Biochemist: What is the target, and where does the binder sit?

Structural biologist: It is ClpS from Roseibium, an adapter that delivers substrates to the ATP-dependent Clp protease. The binder, a nanobody, covers a patch of strands and the neighboring loops and helices, with hydrophobic side chains set among polar and charged ones. All the structures and outcomes here are computed, and none has been tested experimentally.

Biochemist: Residues are numbered sequentially along each chain, without an antibody scheme. The target sequence is MSDTNLKPRTKPRIKAERPKLYRVVLLNDDFTPREFVVMVLKGEFRLDSSQAEIVMLTAHQKGACVVSVYPKDVAETKADRAVAAAQKHGYPLQFTVEPEE

The starting nanobody is QVQLQESGGGLVQAGGSLRLSCAVSGSTLSYHNVGWYRQAPGKQREFVASITRSGKTSYRDSVKGRFTISRDNAKNTVYLQMNSLKPEDTAVYYCNARYLDRSDGLSAKKYWGQGTQVTVSS

The predicted pose of the binder on its target:
């Protein structure tokens, strides 16, 4: 704790507990258009164009790809909204949420 | 090897009901996200309903309120209860299971059933 250690008369550093994190995982399907997948990744998960393309292509190649990491309730809400957007277009786009570790 | 077997299809009059089953063998259903898809002649296969490992459901807008997907992990089976059937629901119905594989990085395995015919007459 050298850079966070204070001299004996000074205040200790306040430590914040990090929330348990969950990863949102995109699951590939053969029916959702690639452009729609990219749009959801950018719109709901705030990826830029190159990040969204990489995630989409990785999921196509391996069947799945991690999209991003959030606290549990945020990850679940974002995944639910992304699936709902796909549902309105009749697409089977799916995301799953799992502990990061 | 994981296999999916659909059953419960048939001929029904408009307004009627059917319950489809998707039995999973060779793995434990509790590890899978499962979906129902359908394909009418001359059309592409389209999403109908899905249920995640945790039990969250999603539906195509045109079936929402009429169809209900459910899972029974003890029986290793997913169901699609189809009520208020319309001629437009006529199709071969397929179940699909997806399982995340972490044994060598992150990937996903997917499996399809053989399909079951649903025919809705006027």
């Amino acid at each position: 704790m050298s850079d966070t250690n204070l001299k004996p008369r000074t205040k200790p550093r306040i430590k914040a507990e990090r929330p348990k994190l969950y990863r949102v995982v995109l699951l590939n399907d053969d029916f959702t258009p690639r452009e729609f997948v990219v749009m959801v990744l950018k719109g709901e998960f705030r990826l830029d164009s190159s990040q969204a393309e990489i995630v989409m292509l990785t999921a196509h190649q391996k069947g799945a790809c991690v999209v991003s990491v959030y606290p549990k309730d945020v990850a679940e809400t974002k995944a639910d909204r992304a699936v709902a957007a796909a549902q309105k277009h009749g697409y089977p786009l799916q995301f799953t949420v799992e502990p990061e570790e | 090897q994981v296999q999916l077997q659909e059953s419960g299809g048939g001929l029904v009059q408009a307004g009627g009901s059917l319950r489809l089953s998707c039995a999973v063998s060779g793995s434990t259903l509790s590890y899978h996200n499962v979906g129902w898809y359908r394909q009418a002649p001359g059309k592409q296969r389209e999403f109908v309903a899905s249920i995640t490992r945790s039990g969250k459901t999603s539906y195509r807008d045109s079936v929402k309120g009429r169809f209900t997907i459910s899972r029974d992990n003890a029986k290793n089976t997913v169901y699609l209860q189809m009520n208020s059937l319309k001629p437009e629901d006529t199709a071969v119905y397929y179940c699909n299971a997806r399982y995340l594989d972490r044994s060598d990085g992150l990937s996903a395995k997917k499996y399809w059933g053989q399909g079951t015919q649903v025919t809705v007459s006027s």

What does V34M do?

Structural biologist: The binder's Val34, in CDR1, has no steady contact with the target. Methionine is predicted to be tolerated, with essentially no change in binding. It makes no steady contact either, which probably explains why. The starting design stays the current lead.

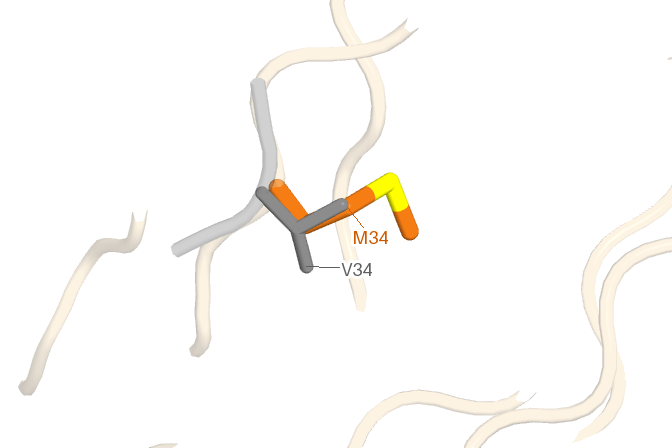
V34M is shown with no target residue near enough to draw; close-ups color the old side chain gray, the new one orange and target residues blue. Each close-up shows one of several predicted models, with close polar atoms joined by dashes; the text goes by what most predictions agree on, which may be fewer bonds.

Biochemist: What about K56L+L100V?

Structural biologist: The binder's Lys56, in CDR2, forms a salt bridge with the target's Asp80, and Leu100, in CDR3, rests against the target's Leu27. Predicted affinity falls. The mutant has no reliable pose, so its contacts are unknown. Leucine cannot make the salt bridge and valine has less reach, but either change could be responsible.

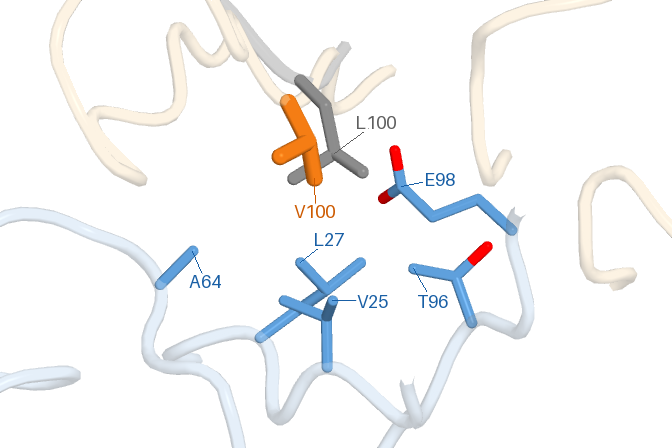
L100V is shown with target residues including Val25, Leu27 and Ala64.

Biochemist: And S58N+K110R?

Structural biologist: Ser58 in CDR2 only grazes the target's Val83, Gln87 and Gln94, while Lys110 in CDR3 pairs with the target's Asp30. The combination is expected to hurt, and the binder cannot be placed with confidence. Arginine keeps the positive charge, so charge alone seems not to explain it, and the two changes cannot be separated.

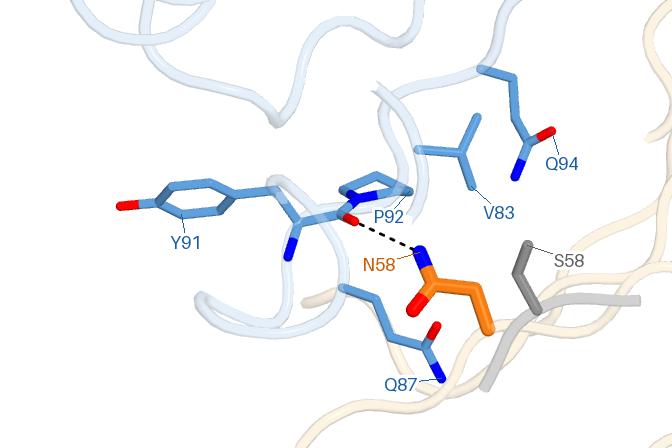
S58N is shown near the target's Val83, Gln87 and Gln94.

Biochemist: What happens with L100F?

Structural biologist: This replaces the binder leucine that touches the target's Leu27. It is predicted to weaken binding, again with an uncertain pose. Phenylalanine is also hydrophobic, so perhaps its broad, rigid ring fits the space poorly.

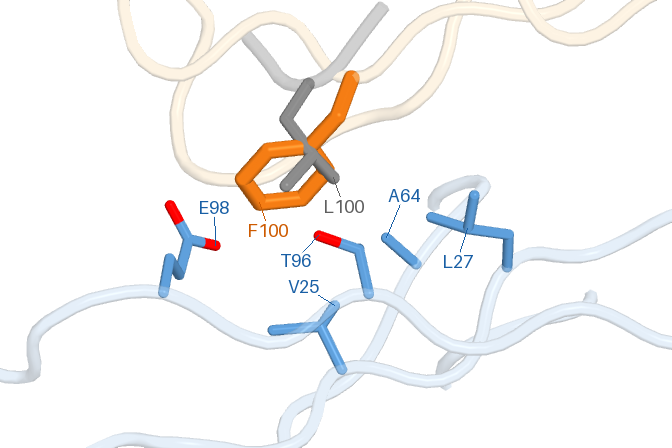
L100F is shown with the target's Val25, Leu27, Ala64, Thr96 and Glu98.

Biochemist: How does S58D+Y59D fare?

Structural biologist: Next to the lightly engaged Ser58, the binder's Tyr59 hydrogen-bonds through its backbone to the target's Gln87. Predicted affinity decreases, and no dependable pose emerges. A backbone bond needs no particular side chain, but two adjacent negative charges might disturb the local structure or be costly to shield from water.

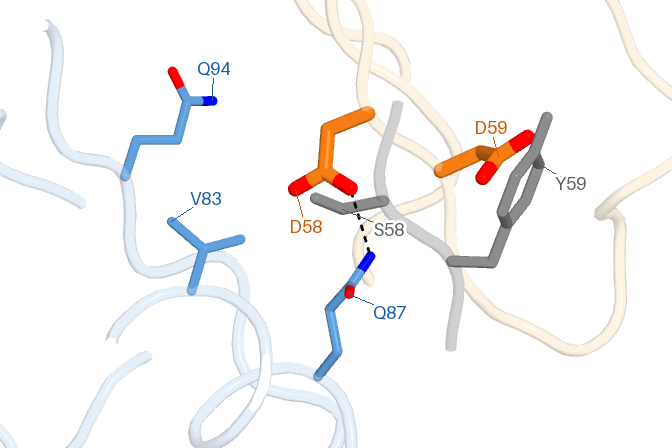
S58D+Y59D is shown beside the target's Val83, Gln87 and Gln94.

Biochemist: What about R98E+K110V in CDR3?

Structural biologist: The binder's Arg98 hydrogen-bonds to the backbone of the target's Asn28 and lies against its Gln94. Lys110 supplies the salt bridge to Asp30. The pair is predicted to be damaging, with the binder's placement left in doubt. Removing two positive charges and adding a negative one near the target's Asp29 and Asp30 is a plausible cause.

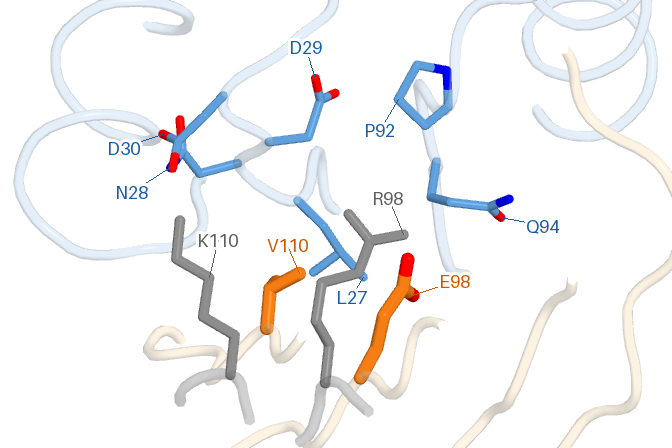
R98E+K110V is shown with target residues including Asn28, Asp29 and Asp30.

Biochemist: And S58N+A108N?

Structural biologist: Ser58 makes only glancing contact. Ala108, in CDR3, shares a backbone-to-backbone hydrogen bond with the target's Lys62 and sits against its Gly63. This mutant is expected to hurt, and its pose is unresolved. Such a close backbone approach may leave little room for asparagine at 108, though Asn58 could contribute. None of these mutants displaces the starting design.

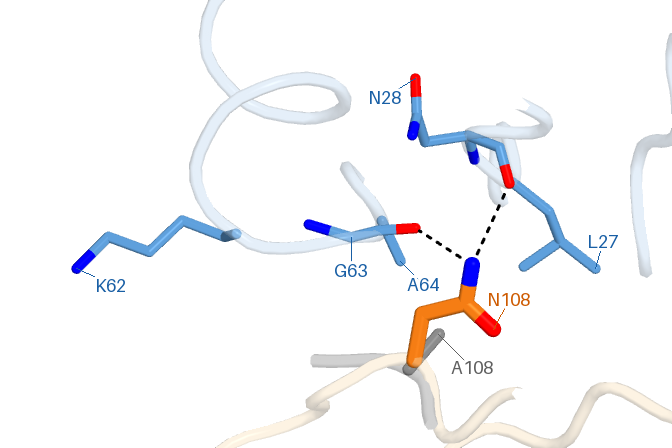
A108N is shown with target residues including Lys62, Gly63 and Ala64.

Biochemist: What does N33F do?

Structural biologist: The binder's Asn33, in CDR1, just brushes the target's Leu27 and Thr96. Predicted affinity rises sharply, and this mutant becomes the current lead. Phe33 packs against both residues, probably burying nonpolar surface that the small, polar asparagine leaves uncovered. Elsewhere, the binder's Ser58 now touches and hydrogen-bonds to Gln87, while its Ser50 loses a hydrogen bond to Gln94.

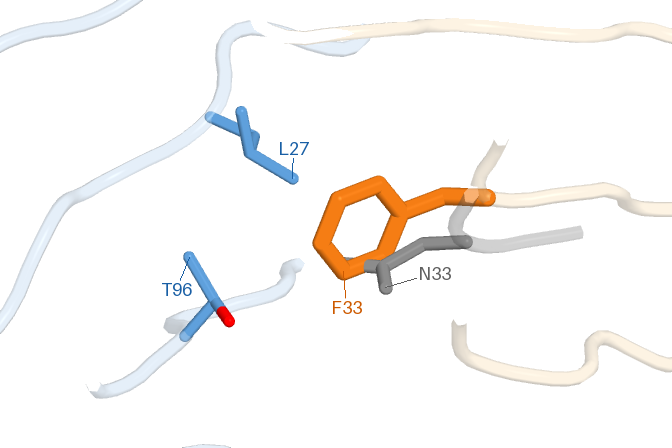
N33F is shown with the target's Leu27 and Thr96.

Biochemist: With Phe33 in place, what about S58L+S107T?

Structural biologist: Ser58 has those contacts with the target's Gln87, and Ser107 in CDR3 leans on the target's Lys62. The changes are predicted to weaken binding, so the current lead stands. Leu58 and Thr107 touch the same partners, but leucine's side chain cannot hydrogen-bond, and the binder's Leu106 loses contact with the target's Ala64. Either loss might matter.

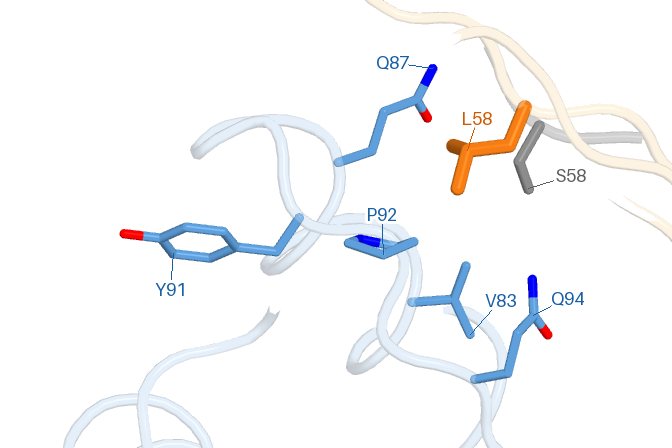
S58L is shown near the target's Val83, Gln87 and Gln94.

Biochemist: How about R102Y+D104G?

Structural biologist: Both are in CDR3. Arg102 forms a salt bridge with the target's Glu98 but also lies near the like-charged Arg23. Asp104 has no steady partner. Predicted affinity increases, and both changes enter the current lead. Tyr102 hydrogen-bonds to Glu98, and the binder's Arg53 takes up a salt bridge with it. Leu100 shifts from Leu27 to Glu98, Leu106 reaches the target's Val66, and Gly104 makes no lasting contact. Relieving repulsion while keeping Glu98 paired is a likely reason, though glycine could also help the loop settle.

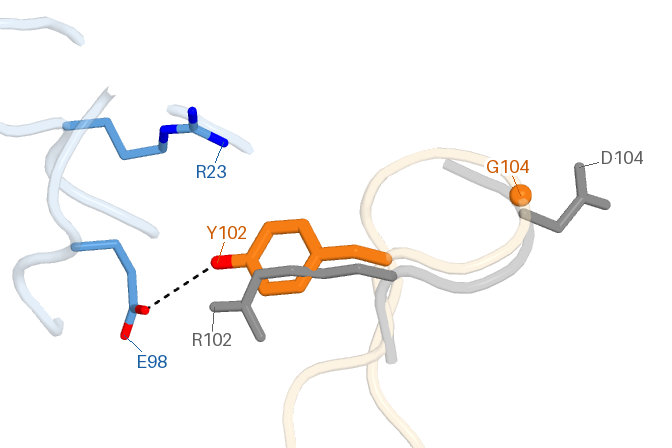
R102Y+D104G is shown with the target's Arg23 and Glu98.

Biochemist: What happens with A108V?

Structural biologist: The binder's Ala108 still lies against the target's Gly63, with its backbone bonded to Lys62. Valine is predicted to be severely damaging. It keeps both contacts and adds the target's Ala64, but Tyr102 loses its hydrogen bond to Glu98, and Leu106 leaves Val66. The branched side chain seems to gain its contact by nudging the rest of CDR3 out of place.

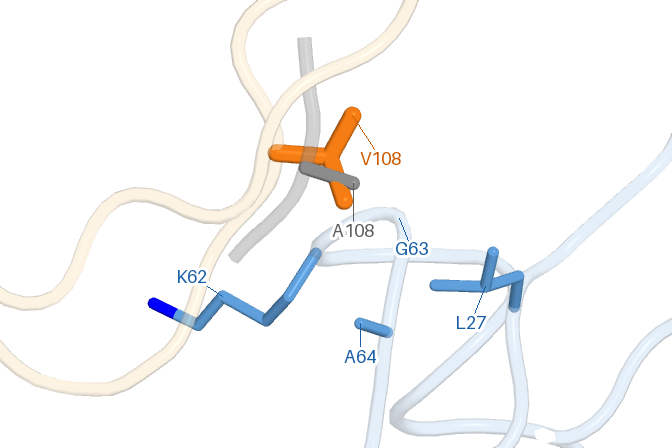
A108V is shown with the target's Leu27, Lys62, Gly63 and Ala64.

Biochemist: And the combination S58N+A108V?

Structural biologist: In the current lead, Ser58 rests on the target's Gln87, and Ala108 meets Lys62 and Gly63. Predicted affinity falls, though less steeply than with A108V alone. Val108 again adds Ala64 while Leu106 loses Val66. Asn58 touches Gln87 and hydrogen-bonds to it, which may offset part of the cost. Neither valine mutant is kept.

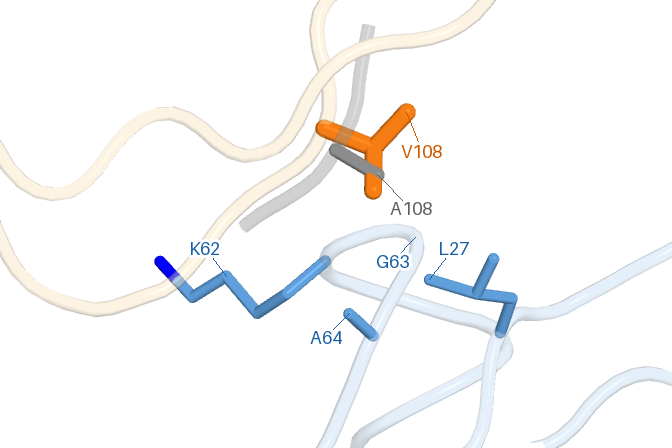
The A108V change of this pair is shown with the target's Leu27, Lys62, Gly63 and Ala64.

Biochemist: What about S107A?

Structural biologist: The binder's Ser107 contacts the target's Lys62. Alanine leaves predicted affinity about level, and the current lead keeps its serine. Ala107 makes the same contact, and Leu100 regains Leu27. The hydroxyl apparently contributes little.

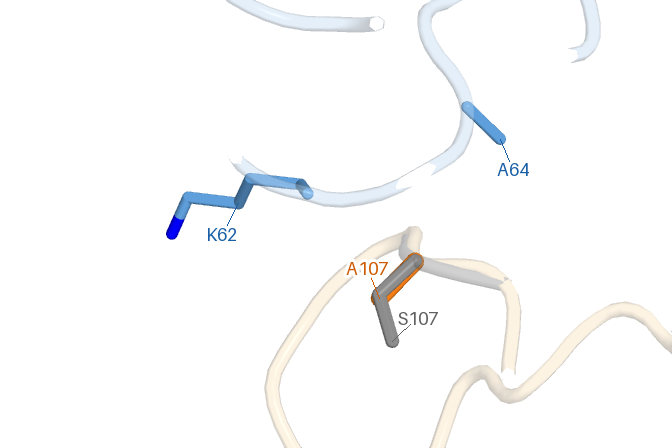
S107A is shown beside the target's Lys62 and Ala64.

Biochemist: And R53W?

Structural biologist: Arg53, in CDR2, hydrogen-bonds to the target's Thr96 and forms the salt bridge with its Glu98. Tryptophan is expected to hurt, so arginine stays. Trp53 packs on Thr96 but makes neither polar interaction. Tyr102 gains packing against Glu98, while Leu100 moves from Glu98 to Leu27. Added bulk evidently cannot make up for the lost charge pair and hydrogen bond.

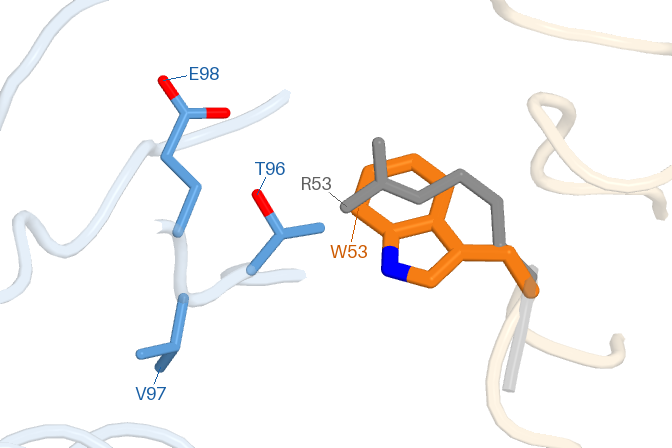
R53W is shown with the target's Thr96, Val97 and Glu98.

Biochemist: What does S50W+R98K do?

Structural biologist: Ser50, in CDR2, now scarcely reaches the target's Gln94, and the binder's Arg98 bonds to the backbone of Asn28. The pair is predicted to be advantageous and joins the current lead. Trp50 spreads over the target's Val83, Pro92 and Gln94 and hydrogen-bonds to the Pro92 backbone. Lys98 preserves the Asn28 bond, while Leu106 loses Val66. Tryptophan suits a site offering both nonpolar surface and a backbone carbonyl, but its share of the gain cannot be separated from lysine's.

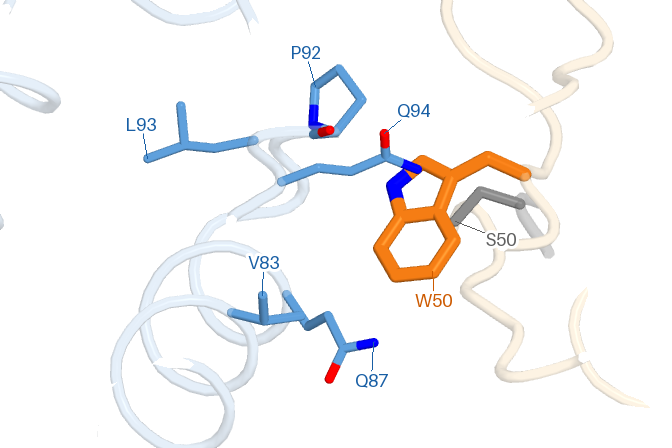
S50W is shown with target residues including Val83, Pro92 and Gln94.

Biochemist: How does L100V+Y102F fare?

Structural biologist: Both binder residues meet the target's Glu98, Leu100 by packing and Tyr102 through a hydrogen bond. Predicted affinity falls steeply, and the current lead is unchanged. Val100 touches Leu27 instead, and Phe102 lies against Arg23 and Glu98 with no hydroxyl to offer. The binder's Lys98 gains a hydrogen bond to Gln94, but Arg53 loses its bond to Thr96. Poorer polar pairing around Glu98 may be the cause, although the shorter valine could matter too.

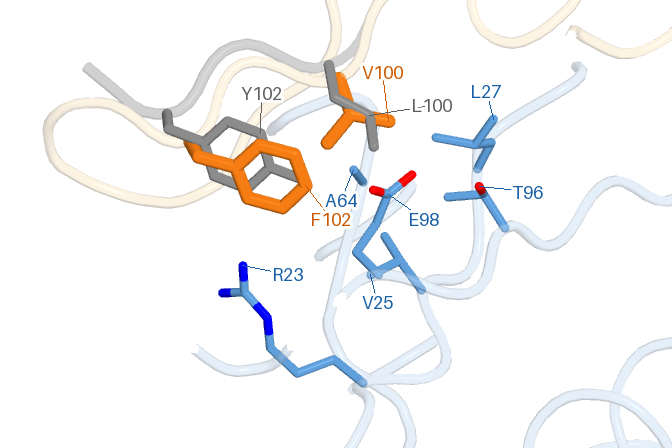
L100V+Y102F is shown with target residues including Arg23, Leu27, Thr96 and Glu98.

Biochemist: Which design is best overall?

Structural biologist: The one carrying N33F+S50W+R98K+R102Y+D104G. Its interface is modelled with confidence, and it is predicted to bind far more strongly than the starting nanobody. Its sequence is QVQLQESGGGLVQAGGSLRLSCAVSGSTLSYHFVGWYRQAPGKQREFVAWITRSGKTSYRDSVKGRFTISRDNAKNTVYLQMNSLKPEDTAVYYCNAKYLDYSGGLSAKKYWGQGTQVTVSS

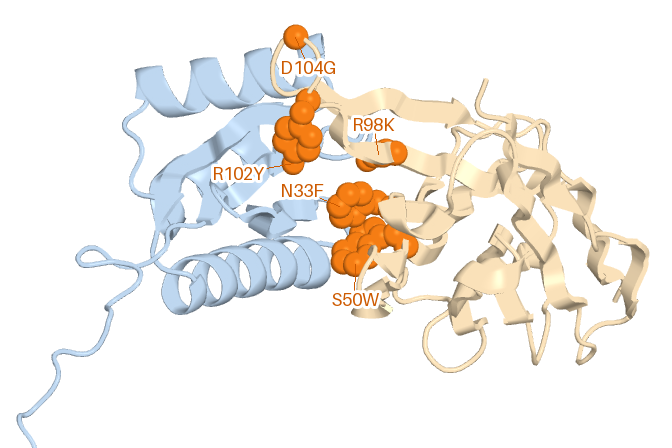
The whole final complex is shown with the target pale blue, the binder pale orange and the side chains that differ from the start as orange spheres.

Biochemist: So what does this target want from a binder?

Structural biologist: The predictions favor aromatic side chains where small polar ones hardly reach the target. Phe33 on the target's Leu27 and Thr96 is the clearest case, and Trp50 over Val83, Pro92 and Gln94 is another, though it comes paired with Lys98. The binder's framework adds Tyr37, Arg45 and Trp112 around the target's Phe31, and Phe47 on Pro92.

They also favor polar partners for the target's acids, with Arg53 and Tyr102 at Glu98, Lys56 at Asp80 and Lys110 at Asp30. Of these, only Arg53 is changed by itself. The binder's position 98 suits a positive donor for the Asn28 backbone, and 58 a small hydrogen-bonding residue for Gln87. In CDR3, the predictions favor leucine at 100 and alanine at 108, with serine or alanine at 107, while Leu106 covers the target's Val25, Ala64 and Cys65.

They argue against extra bulk at 108, phenylalanine at 100 and tryptophan at 53. Less certainly, they disfavor acids at 58, 59 and 98 and removing the hydroxyl at 102. An added contact is not expected to help when it costs polar interactions elsewhere.